# A nanobody against the strand and helix of human KIAA0049

This site on the human KIAA0049 protein poses a mixed chemical problem. A strand offers backbone groups for hydrogen bonding, while the helix beside it presents greasy side chains close to an acidic one. A binder has to meet polar and nonpolar surfaces at once.

Target sequence: GSSGSSGPHSMEPQVTLNVTFKNEIQSFLVSDPENTTWADIEAMVKVSFDLNTIQIKYLDEENEEVSINSQGEYEEALKMAVKQGNQLQMQVHEGSGPSSG

Starting nanobody: QVQLQESGGGLVQAGGSLRLSCAASGNVSGISLMGWYRQAPGKEREFVAGIGRSITAYADSVKGRFTISRDNAKNTVYLQMNSLKPEDTAVYYCAAYDELLARNYWGQGTQVTVSS

This is the structural model for those sequences.
């Protein structure tokens, strides 16, 4: 079979975050999820989509929206990604909350 | 001040490959992200790929064909572009995001031309 050509040793699986903003999709490949901070994710989203204020959400096992606003919530999102085959769909919304500096 | 030095662009036939490089120099201590954007004639500049400490990000149009990587010791990022298509023709710009200053630095761009 075709699956037998790879060596038995594999690196820890990376997590894929499929991030969507206004019909634009980007794939974030997180190669070291336990050492990636929420700040790293947030910065990449802001830079890649050219946004300043963002709100990031994903759907849990019950298809209910969960917002990510902290390192702890990001860590919970990673646990969800692992349960879903090391991937998670995320939606970005341009912030309309605190817009004053 | 950060300077970005791009290289590796050129003319290639469809289906071919190119490897772009971008070396960052100067005060790079605040640079948390580096990446590639491209601009085709008459179009807006678009994101292609980005790399942080342990994240890579790809636009959907290049996923599976392009690979971004980094050499931390050299402050250099690479964009391996495989299975090139004529629609990949553009000026490719390297960008480095300085999170302390909350701004991007940009390279001068390198032309990639994919002939059919």
């Amino acid at each position: 079979g075709s699956s037998g050509s790879s060596g038995p040793h594999s690196m820890e699986p990376q997590v894929t975050l499929n991030v969507t903003f206004k019909n634009e999709i980007q794939s974030f490949l997180v190669s070291d999820p336990e050492n990636t901070t929420w700040a790293d994710i947030e910065a990449m989203v802001k830079v890649s989509f050219d946004l300043n204020t963002i709100q990031i959400k994903y759907l849990d096992e019950e298809n209910e929206e969960v917002s990510i606003n902290s390192q702890g919530e990001y860590e919970e999102a990673l646990k969800m990604a692992v349960k879903q085959g090391n991937q998670l769909q995320m939606q970005v919304h341009e912030g309309s909350g605190p817009s004053s500096g | 001040q950060v300077q970005l030095q791009e290289s590796g662009g050129g003319l290639v036939q469809a289906g071919g490959s190119l490897r772009l490089s971008c070396a960052a120099s100067g005060n790079v201590s605040g640079i948390s992200l580096m990446g590639w954007y491209r601009q085709a004639p008459g179009k807006e500049r678009e994101f292609v790929a980005g790399i942080g400490r342990s994240i890579t990000a790809y636009a959907d149009s290049v996923k599976g064909r392009f690979t971004i990587s980094r050499d931390n010791a050299k402050n250099t990022v690479y964009l391996q572009m495989n299975s090139l298509k004529p629609e990949d023709t553009a000026v490719y710009y390297c960008a480095a995001y300085d999170e302390l200053l909350a701004r991007n630095y940009w390279g001068q761009g390198t032309q990639v031309t994919v002939s059919s």

All structures and binding outcomes here are computed, with no experimental measurements behind them. Numbering runs sequentially along each chain and follows no antibody scheme. Target residues are marked as such, and all others belong to the binder.

At the start, the nanobody's CDR2 loop runs along target S27 to S31 and reaches across to target D40. CDR1, CDR3 and the framework meet the helix around target V47. Each round makes substitutions in the current lead, the best design so far, and is compared with it.

## The helix face and the strand edge

Round 1. True or false: L33I with T56R strengthens binding to the target.

Prediction: true, binding improves. In CDR1, isoleucine covers the same nonpolar patch as leucine, target A43, M44 and V47. In CDR2, R56 keeps threonine's backbone hydrogen bond to target L29. The unchanged contacts explain neither the gain nor which substitution supplies it. Both enter the current lead.

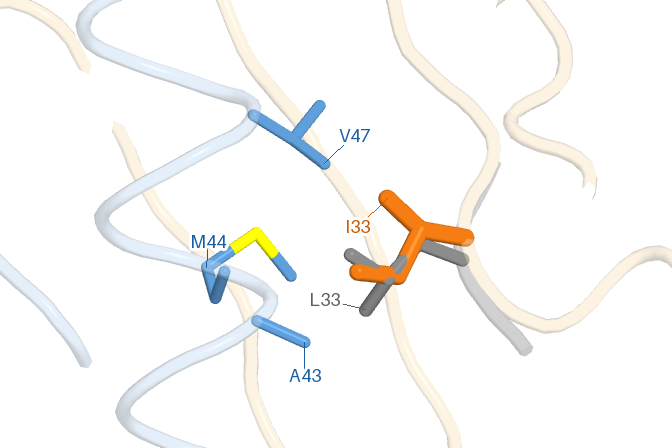
L33I beside target A43, M44 and V47, with the old side chain gray, the new one orange and target residues blue. Each close-up shows one of several predicted models, with close polar atoms joined by dashes; a bond that most other predictions lack is treated as absent in the text.

Round 2. Is binding increased, decreased or unchanged by I33Y with R56V?

Prediction: essentially unchanged. Y33 trades target A43 for target S48, and V56 retains the main-chain bond to target L29. Framework Y37 gains a hydrogen bond to the backbone of target S48, while I55 loses target D40 and A57 loses target M44. Gains and losses may cancel, and the lead stays.

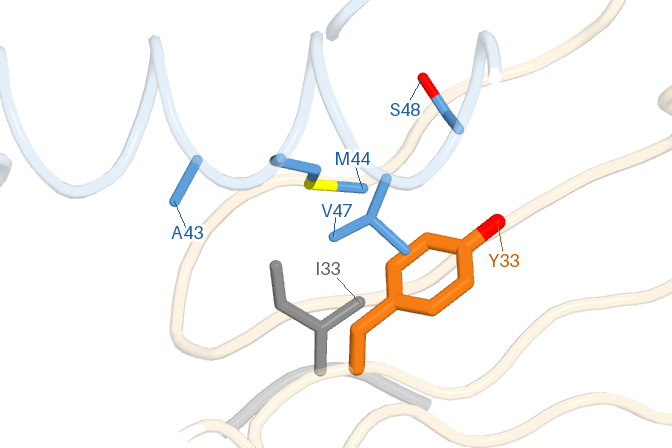
I33Y with target A43, M44, V47 and S48.

Round 3. Is the variant with R53I and A57Y a stronger binder than the current lead?

Prediction: no, weaker. R53 in CDR2 forms a salt bridge with target D40 and a hydrogen bond to the backbone of target N35, and isoleucine can supply neither. Y57 adds target Q26 and S48 to alanine's contacts with target F28 and M44. However, the binder shifts, and I33 and Y37 both lose target V47. Lost charge and added bulk are both plausible causes.

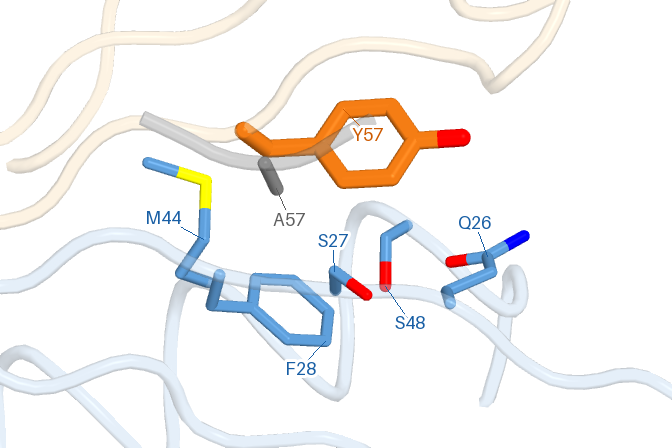
A57Y among target Q26, S27, F28, M44 and S48.

Round 4. Should R56Y with Y97E get priority when choosing binders to make?

Prediction: no, binding falls. Y56 keeps the backbone bond and also leans against target L29. In CDR3, E97 still touches target V47, but puts a charge where an aromatic ring met a nonpolar side chain, probably a poor exchange. I55 also gives up target T36 and D40 while gaining target V30.

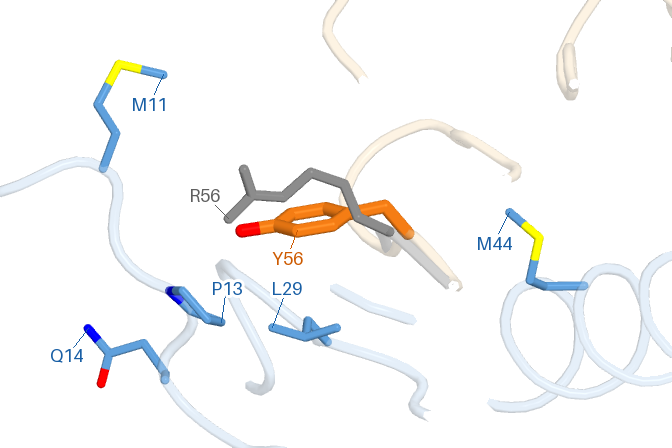
R56Y with target L29 and nearby M11, P13 and Q14.

## CDR2 along the target strand

Round 5. Where does R53S with Y58L belong: stronger binder, weaker binder or no change?

Prediction: weaker binder. Serine is short and neutral, so the salt bridge to target D40 disappears, along with the bond to target N35. L58 preserves the backbone pairing with target S27 but loses tyrosine's contact with target L29. Either loss could account for the decline.

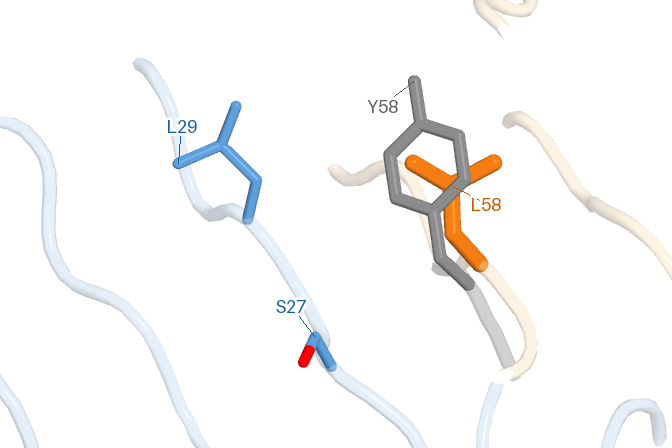
Y58L next to target S27 and L29.

Round 6. Is G50V with A59P a downgrade from the current lead?

Prediction: yes, a downgrade. At the start of CDR2, valine rests against target M44, which glycine only grazes. P59, like alanine, has little target contact, but neighboring D60 loses its backbone bond and packing with target I25, and A57 loses target M44. Rigid proline may distort the strand pairing, or valine may crowd the interface.

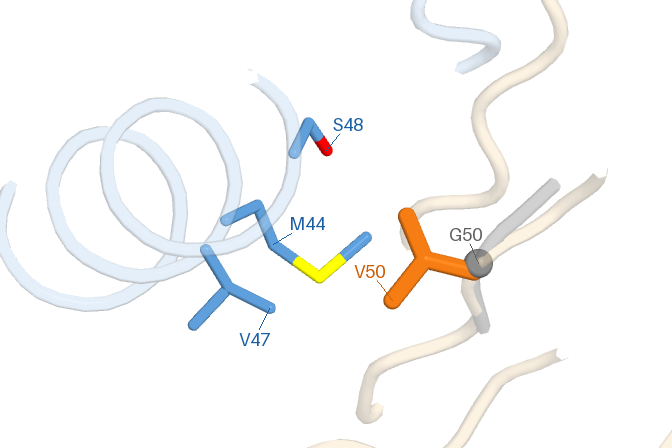
G50V facing target M44, V47 and S48.

Round 7. True or false: Y58D with Y97V strengthens binding.

Prediction: false, binding weakens. D58 makes a hydrogen bond through its backbone to target Q26, replacing tyrosine's pairing with target S27 and its cover over target L29. V97 still meets target V47, but I33 loses that residue and target A43. New contacts from R56 to target L29 and I55 to target V30 apparently fail to make up for these losses.

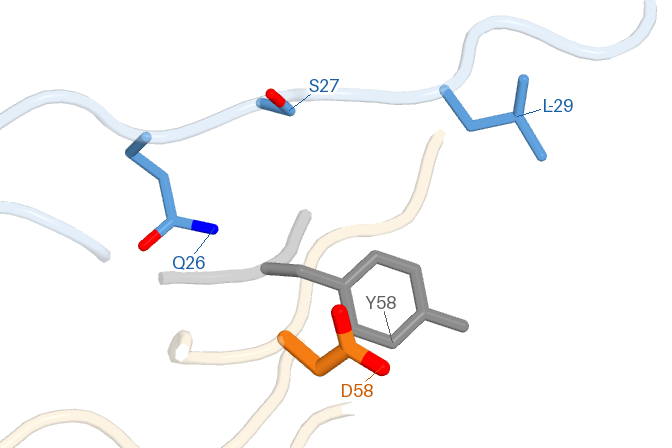
Y58D near target Q26, S27 and L29.

## The CDR2 turn and its flanks

Round 8. Classify the effect of G52N with S54T on binding as increased, decreased or unchanged.

Prediction: increased. Asparagine gives position 52 a side chain that lies against target M44, where glycine hardly reaches. T54 keeps serine's hydrogen bond to target T36, though the bonds to target S31 drop out of this model. Filling space beside the helix may help, but the two effects cannot be separated. Both substitutions join the lead.

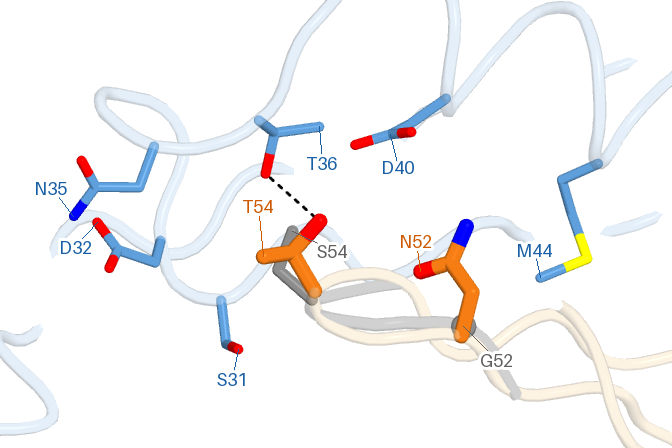
S54T and G52N with target S31, D32, T36, D40 and M44.

Round 9. Does I33L with G50A give a stronger binder than the current lead?

Prediction: no, a weaker one. Restored L33 touches target M44 and V47 but misses target A43. A50 gains contact with target M44, and T54 settles against target T36. As with valine in round 6, adding a side chain at position 50 accompanies a decline, so glycine may be leaving needed room.

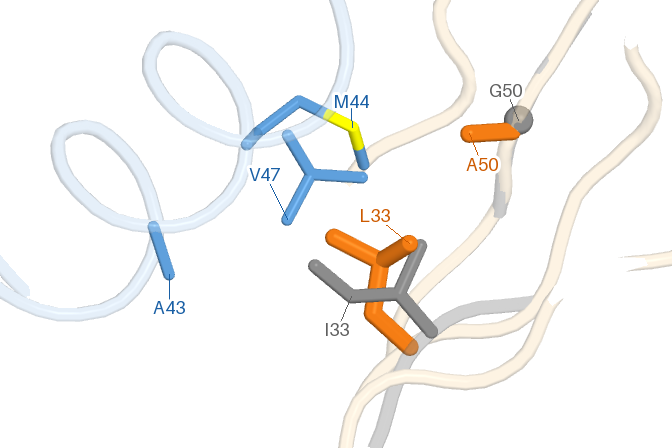
I33L and G50A opposite target A43, M44 and V47.

Round 10. Is A57P with A59G worth prioritizing?

Prediction: no, binding drops. P57 keeps alanine's contacts with target F28 and M44, and position 59 remains at the fringe of the interface. The contacts do not explain the result. Proline restricts the backbone and glycine loosens it, so either might unsettle this stretch of strand.

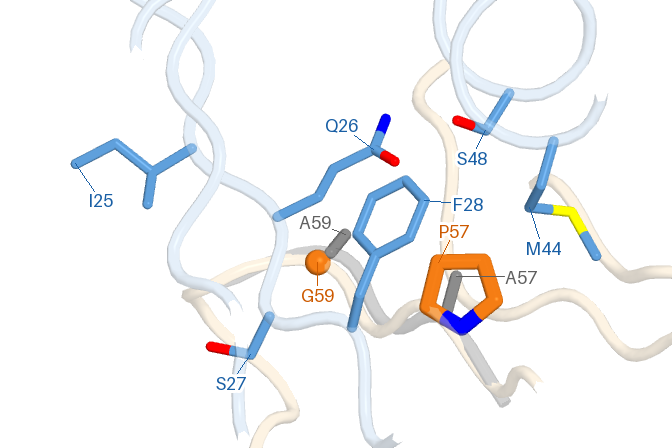
A57P and A59G alongside target I25 to F28, M44 and S48.

Round 11. Sort R56Y with Y58L as a stronger binder, a weaker binder or no change.

Prediction: a much weaker binder. The backbone bonds to target L29 and S27 both survive, but neither new side chain lies against target L29. Y58L has now appeared in two weaker variants, suggesting that backbone pairing needs support from a broad side chain here. Removing R56 may add to the cost.

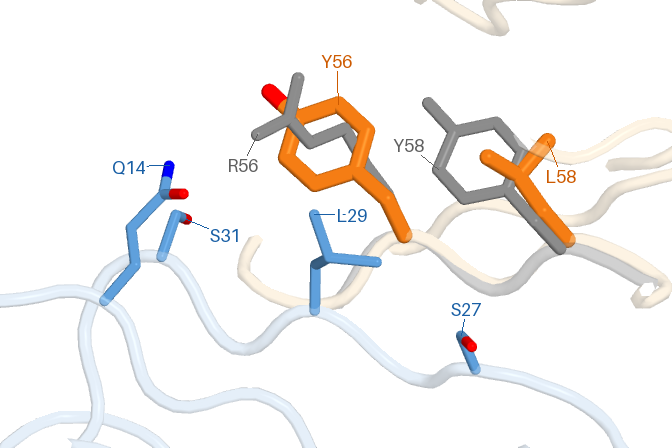
R56Y and Y58L with target Q14, S27, L29 and S31.

Round 12. Should T54L with A59M be considered a downgrade?

Prediction: no, essentially a lateral move. Leucine cannot make threonine's hydrogen bond to target T36, but it nestles against target N35 and T36, and its backbone bonds to target S31. Those contacts may compensate. M59 only brushes target I25 and Q26, as alanine does. The lead is retained.

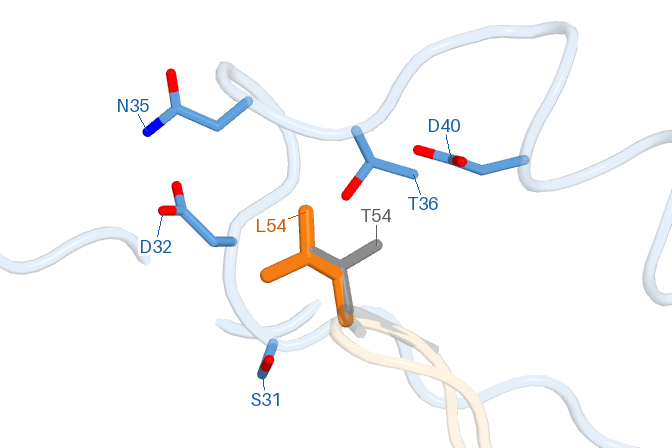
T54L among target S31, D32, N35, T36 and D40.

## Side chains around target M44

Round 13. True or false: I33Y with I51L strengthens binding.

Prediction: false, binding gets weaker. Y33 keeps target M44 and V47 but loses target A43. Position 51 in CDR2 scarcely meets the target with either side chain, yet T54 loses its bond to target T36 and A57 loses target M44. Since I33Y appears in a neutral pair in round 2, I51L may be acting indirectly on the loop.

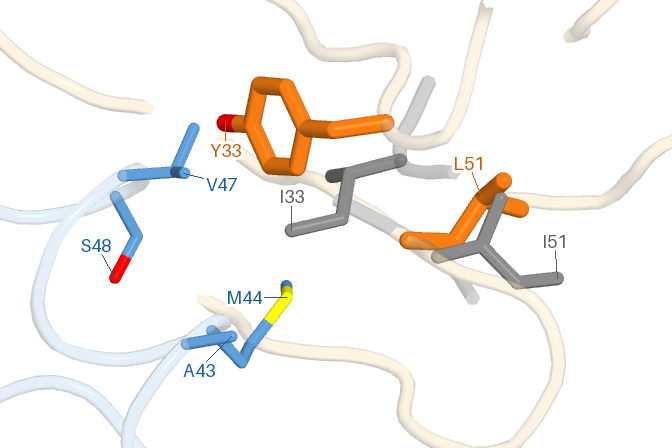
I33Y and I51L near target A43, M44, V47 and S48.

Round 14. Does I33V with I51Y increase binding, decrease it or leave it unchanged?

Prediction: a large decrease. V33 retains target A43, M44 and V47, and Y51 stays marginal to target M44, so the contacts offer no explanation. Position 51 usually faces into a nanobody's core, where a bulky tyrosine could disturb the support for CDR2. The smaller valine may contribute too.

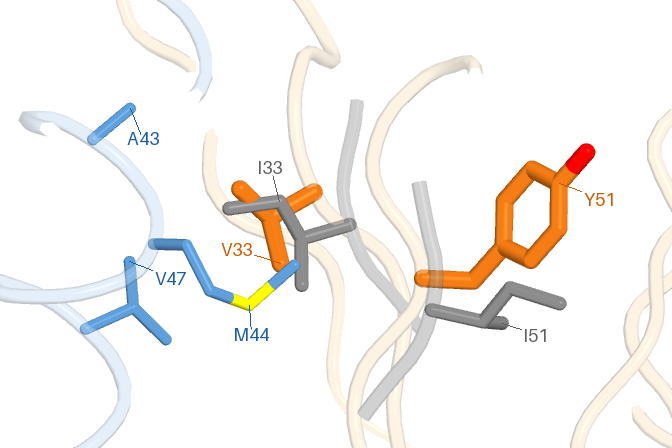
I33V and I51Y with target A43, M44 and V47.

Round 15. Is the variant with N52L and L101I a stronger binder than the current lead?

Prediction: yes, stronger. Position 52 moves its contact from target M44 to target D40, beside the R53 salt bridge. T54 gains target D32, while I55 loses target M44. Leucine may shelter the charge pair from water. Position 101 in CDR3 has no lasting target contact before or after, though an indirect effect remains possible. Both substitutions are carried forward.

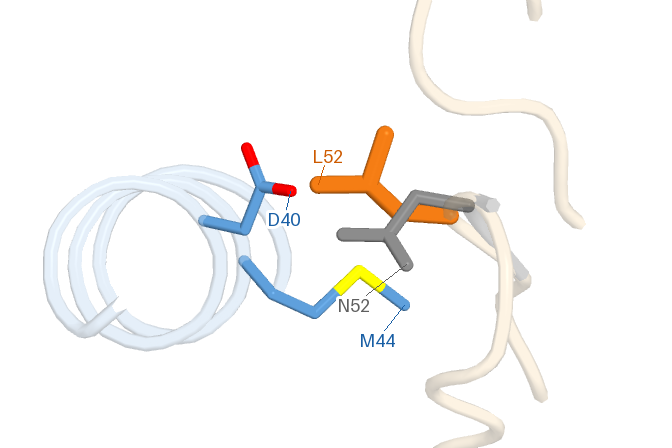
N52L beside target D40 and M44.

## CDR2 between helix and strand

Round 16. Should R53H with A57L get priority?

Prediction: no, binding falls. Histidine, usually neutral, replaces the salt bridge to target D40 with a hydrogen bond. L57 extends beyond target F28 to target Q26, S27 and M44. Packing on the helix grows, but T54 loses the bond to target T36 and a backbone bond to target S31 that it makes in this lead. The extra packing apparently cannot offset the polar losses.

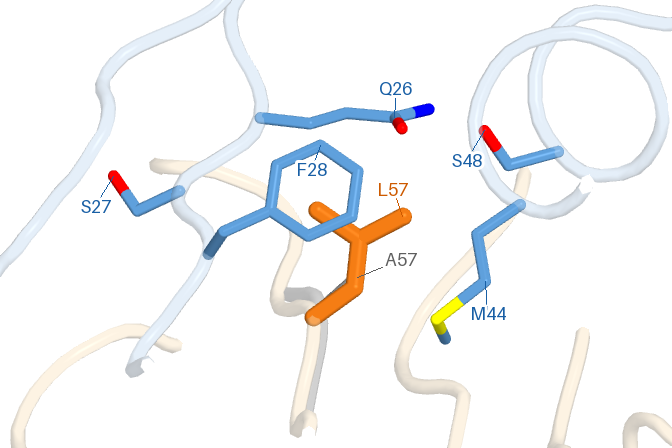
A57L among target Q26, S27, F28, M44 and S48.

Round 17. Which bin fits G50F with T54N: stronger binder, weaker binder or no change?

Prediction: weaker binder. F50 presses against target M44 and V47, while Y37 loses its bond to the backbone of target V47 and D60 loses packing with target I25. N54 keeps the bonds to target S31 but gives up target D32 and T36. Crowding at position 50 would fit the valine and alanine results, although T54N may share the cost.

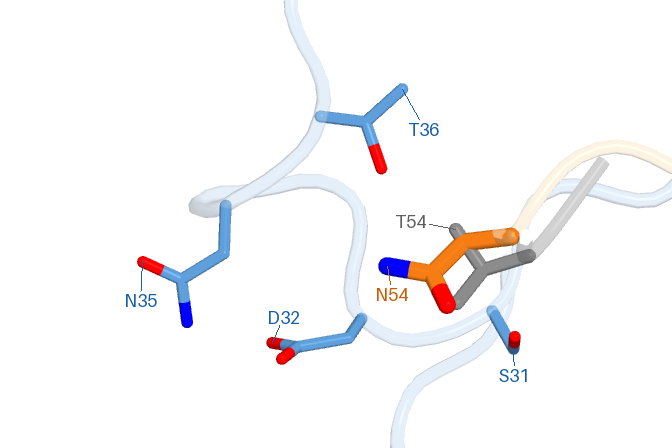
T54N with target S31, D32, N35 and T36.

Round 18. Is R56Y with Y58W a downgrade from the current lead?

Prediction: no, about level. Both rings lie against target L29, both backbone bonds persist, and W58 also covers target S27. T54 loses its bond to target T36, and framework K63 loses its bond to target S27. The contrast with round 11, though on a different lead, suggests that an aromatic ring suits position 58. The lead stays.

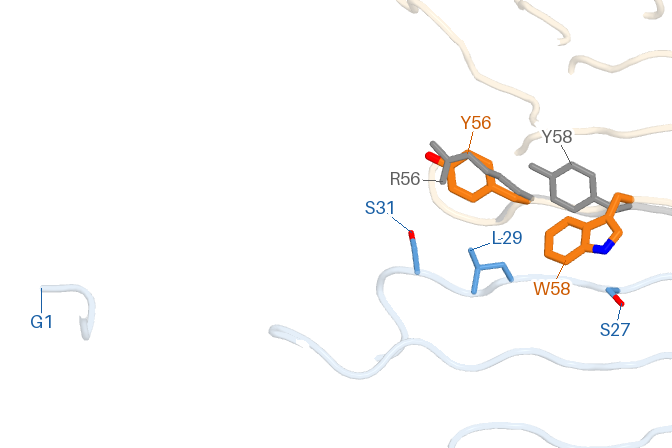
Y58W and R56Y with target S27, L29 and S31.

## What this target wants from a binder

The best design overall comes from round 15 and carries L33I, G52L, S54T, T56R and L101I relative to the start. It is predicted to bind far better, with a confidently modelled interface.

Final nanobody: QVQLQESGGGLVQAGGSLRLSCAASGNVSGISIMGWYRQAPGKEREFVAGILRTIRAYADSVKGRFTISRDNAKNTVYLQMNSLKPEDTAVYYCAAYDELIARNYWGQGTQVTVSS

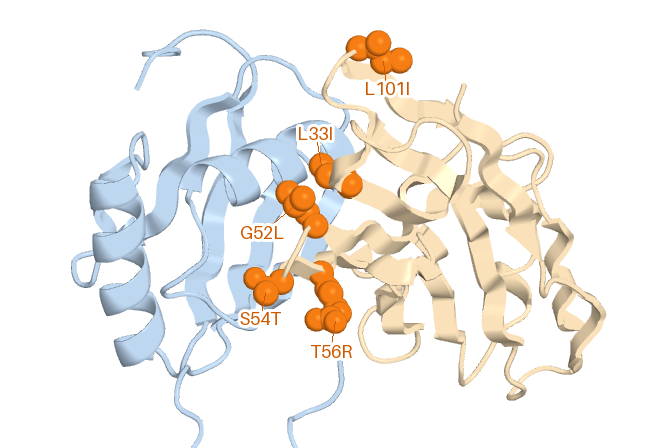
The final complex, with the target pale blue, the binder pale orange and side chains that differ from the start as orange spheres.

Because substitutions come in pairs, individual preferences remain inferences. The predictions favor a binder that pairs its backbone at positions 54, 56, 58 and 60 with target S31, L29, S27 and I25. They also favor an aromatic side chain at 58 to cover target L29. Arginine is retained at 56, where the contacts show no specific side-chain requirement.

On the helix, they favor the positive charge of R53 against target D40, with nonpolar L52 and I55 close by. T54 bonds to target T36, though leucine appears tolerable there. I33 and Y97 supply nonpolar cover around target M44 and V47, supported by framework Y37 and F47.

The changes to avoid, on these predictions, are removing the charge at 53, putting any of the tested side chains at G50, enlarging A57, replacing I51, placing proline at 57 or 59, and losing the aromatic ring at 58 or 97.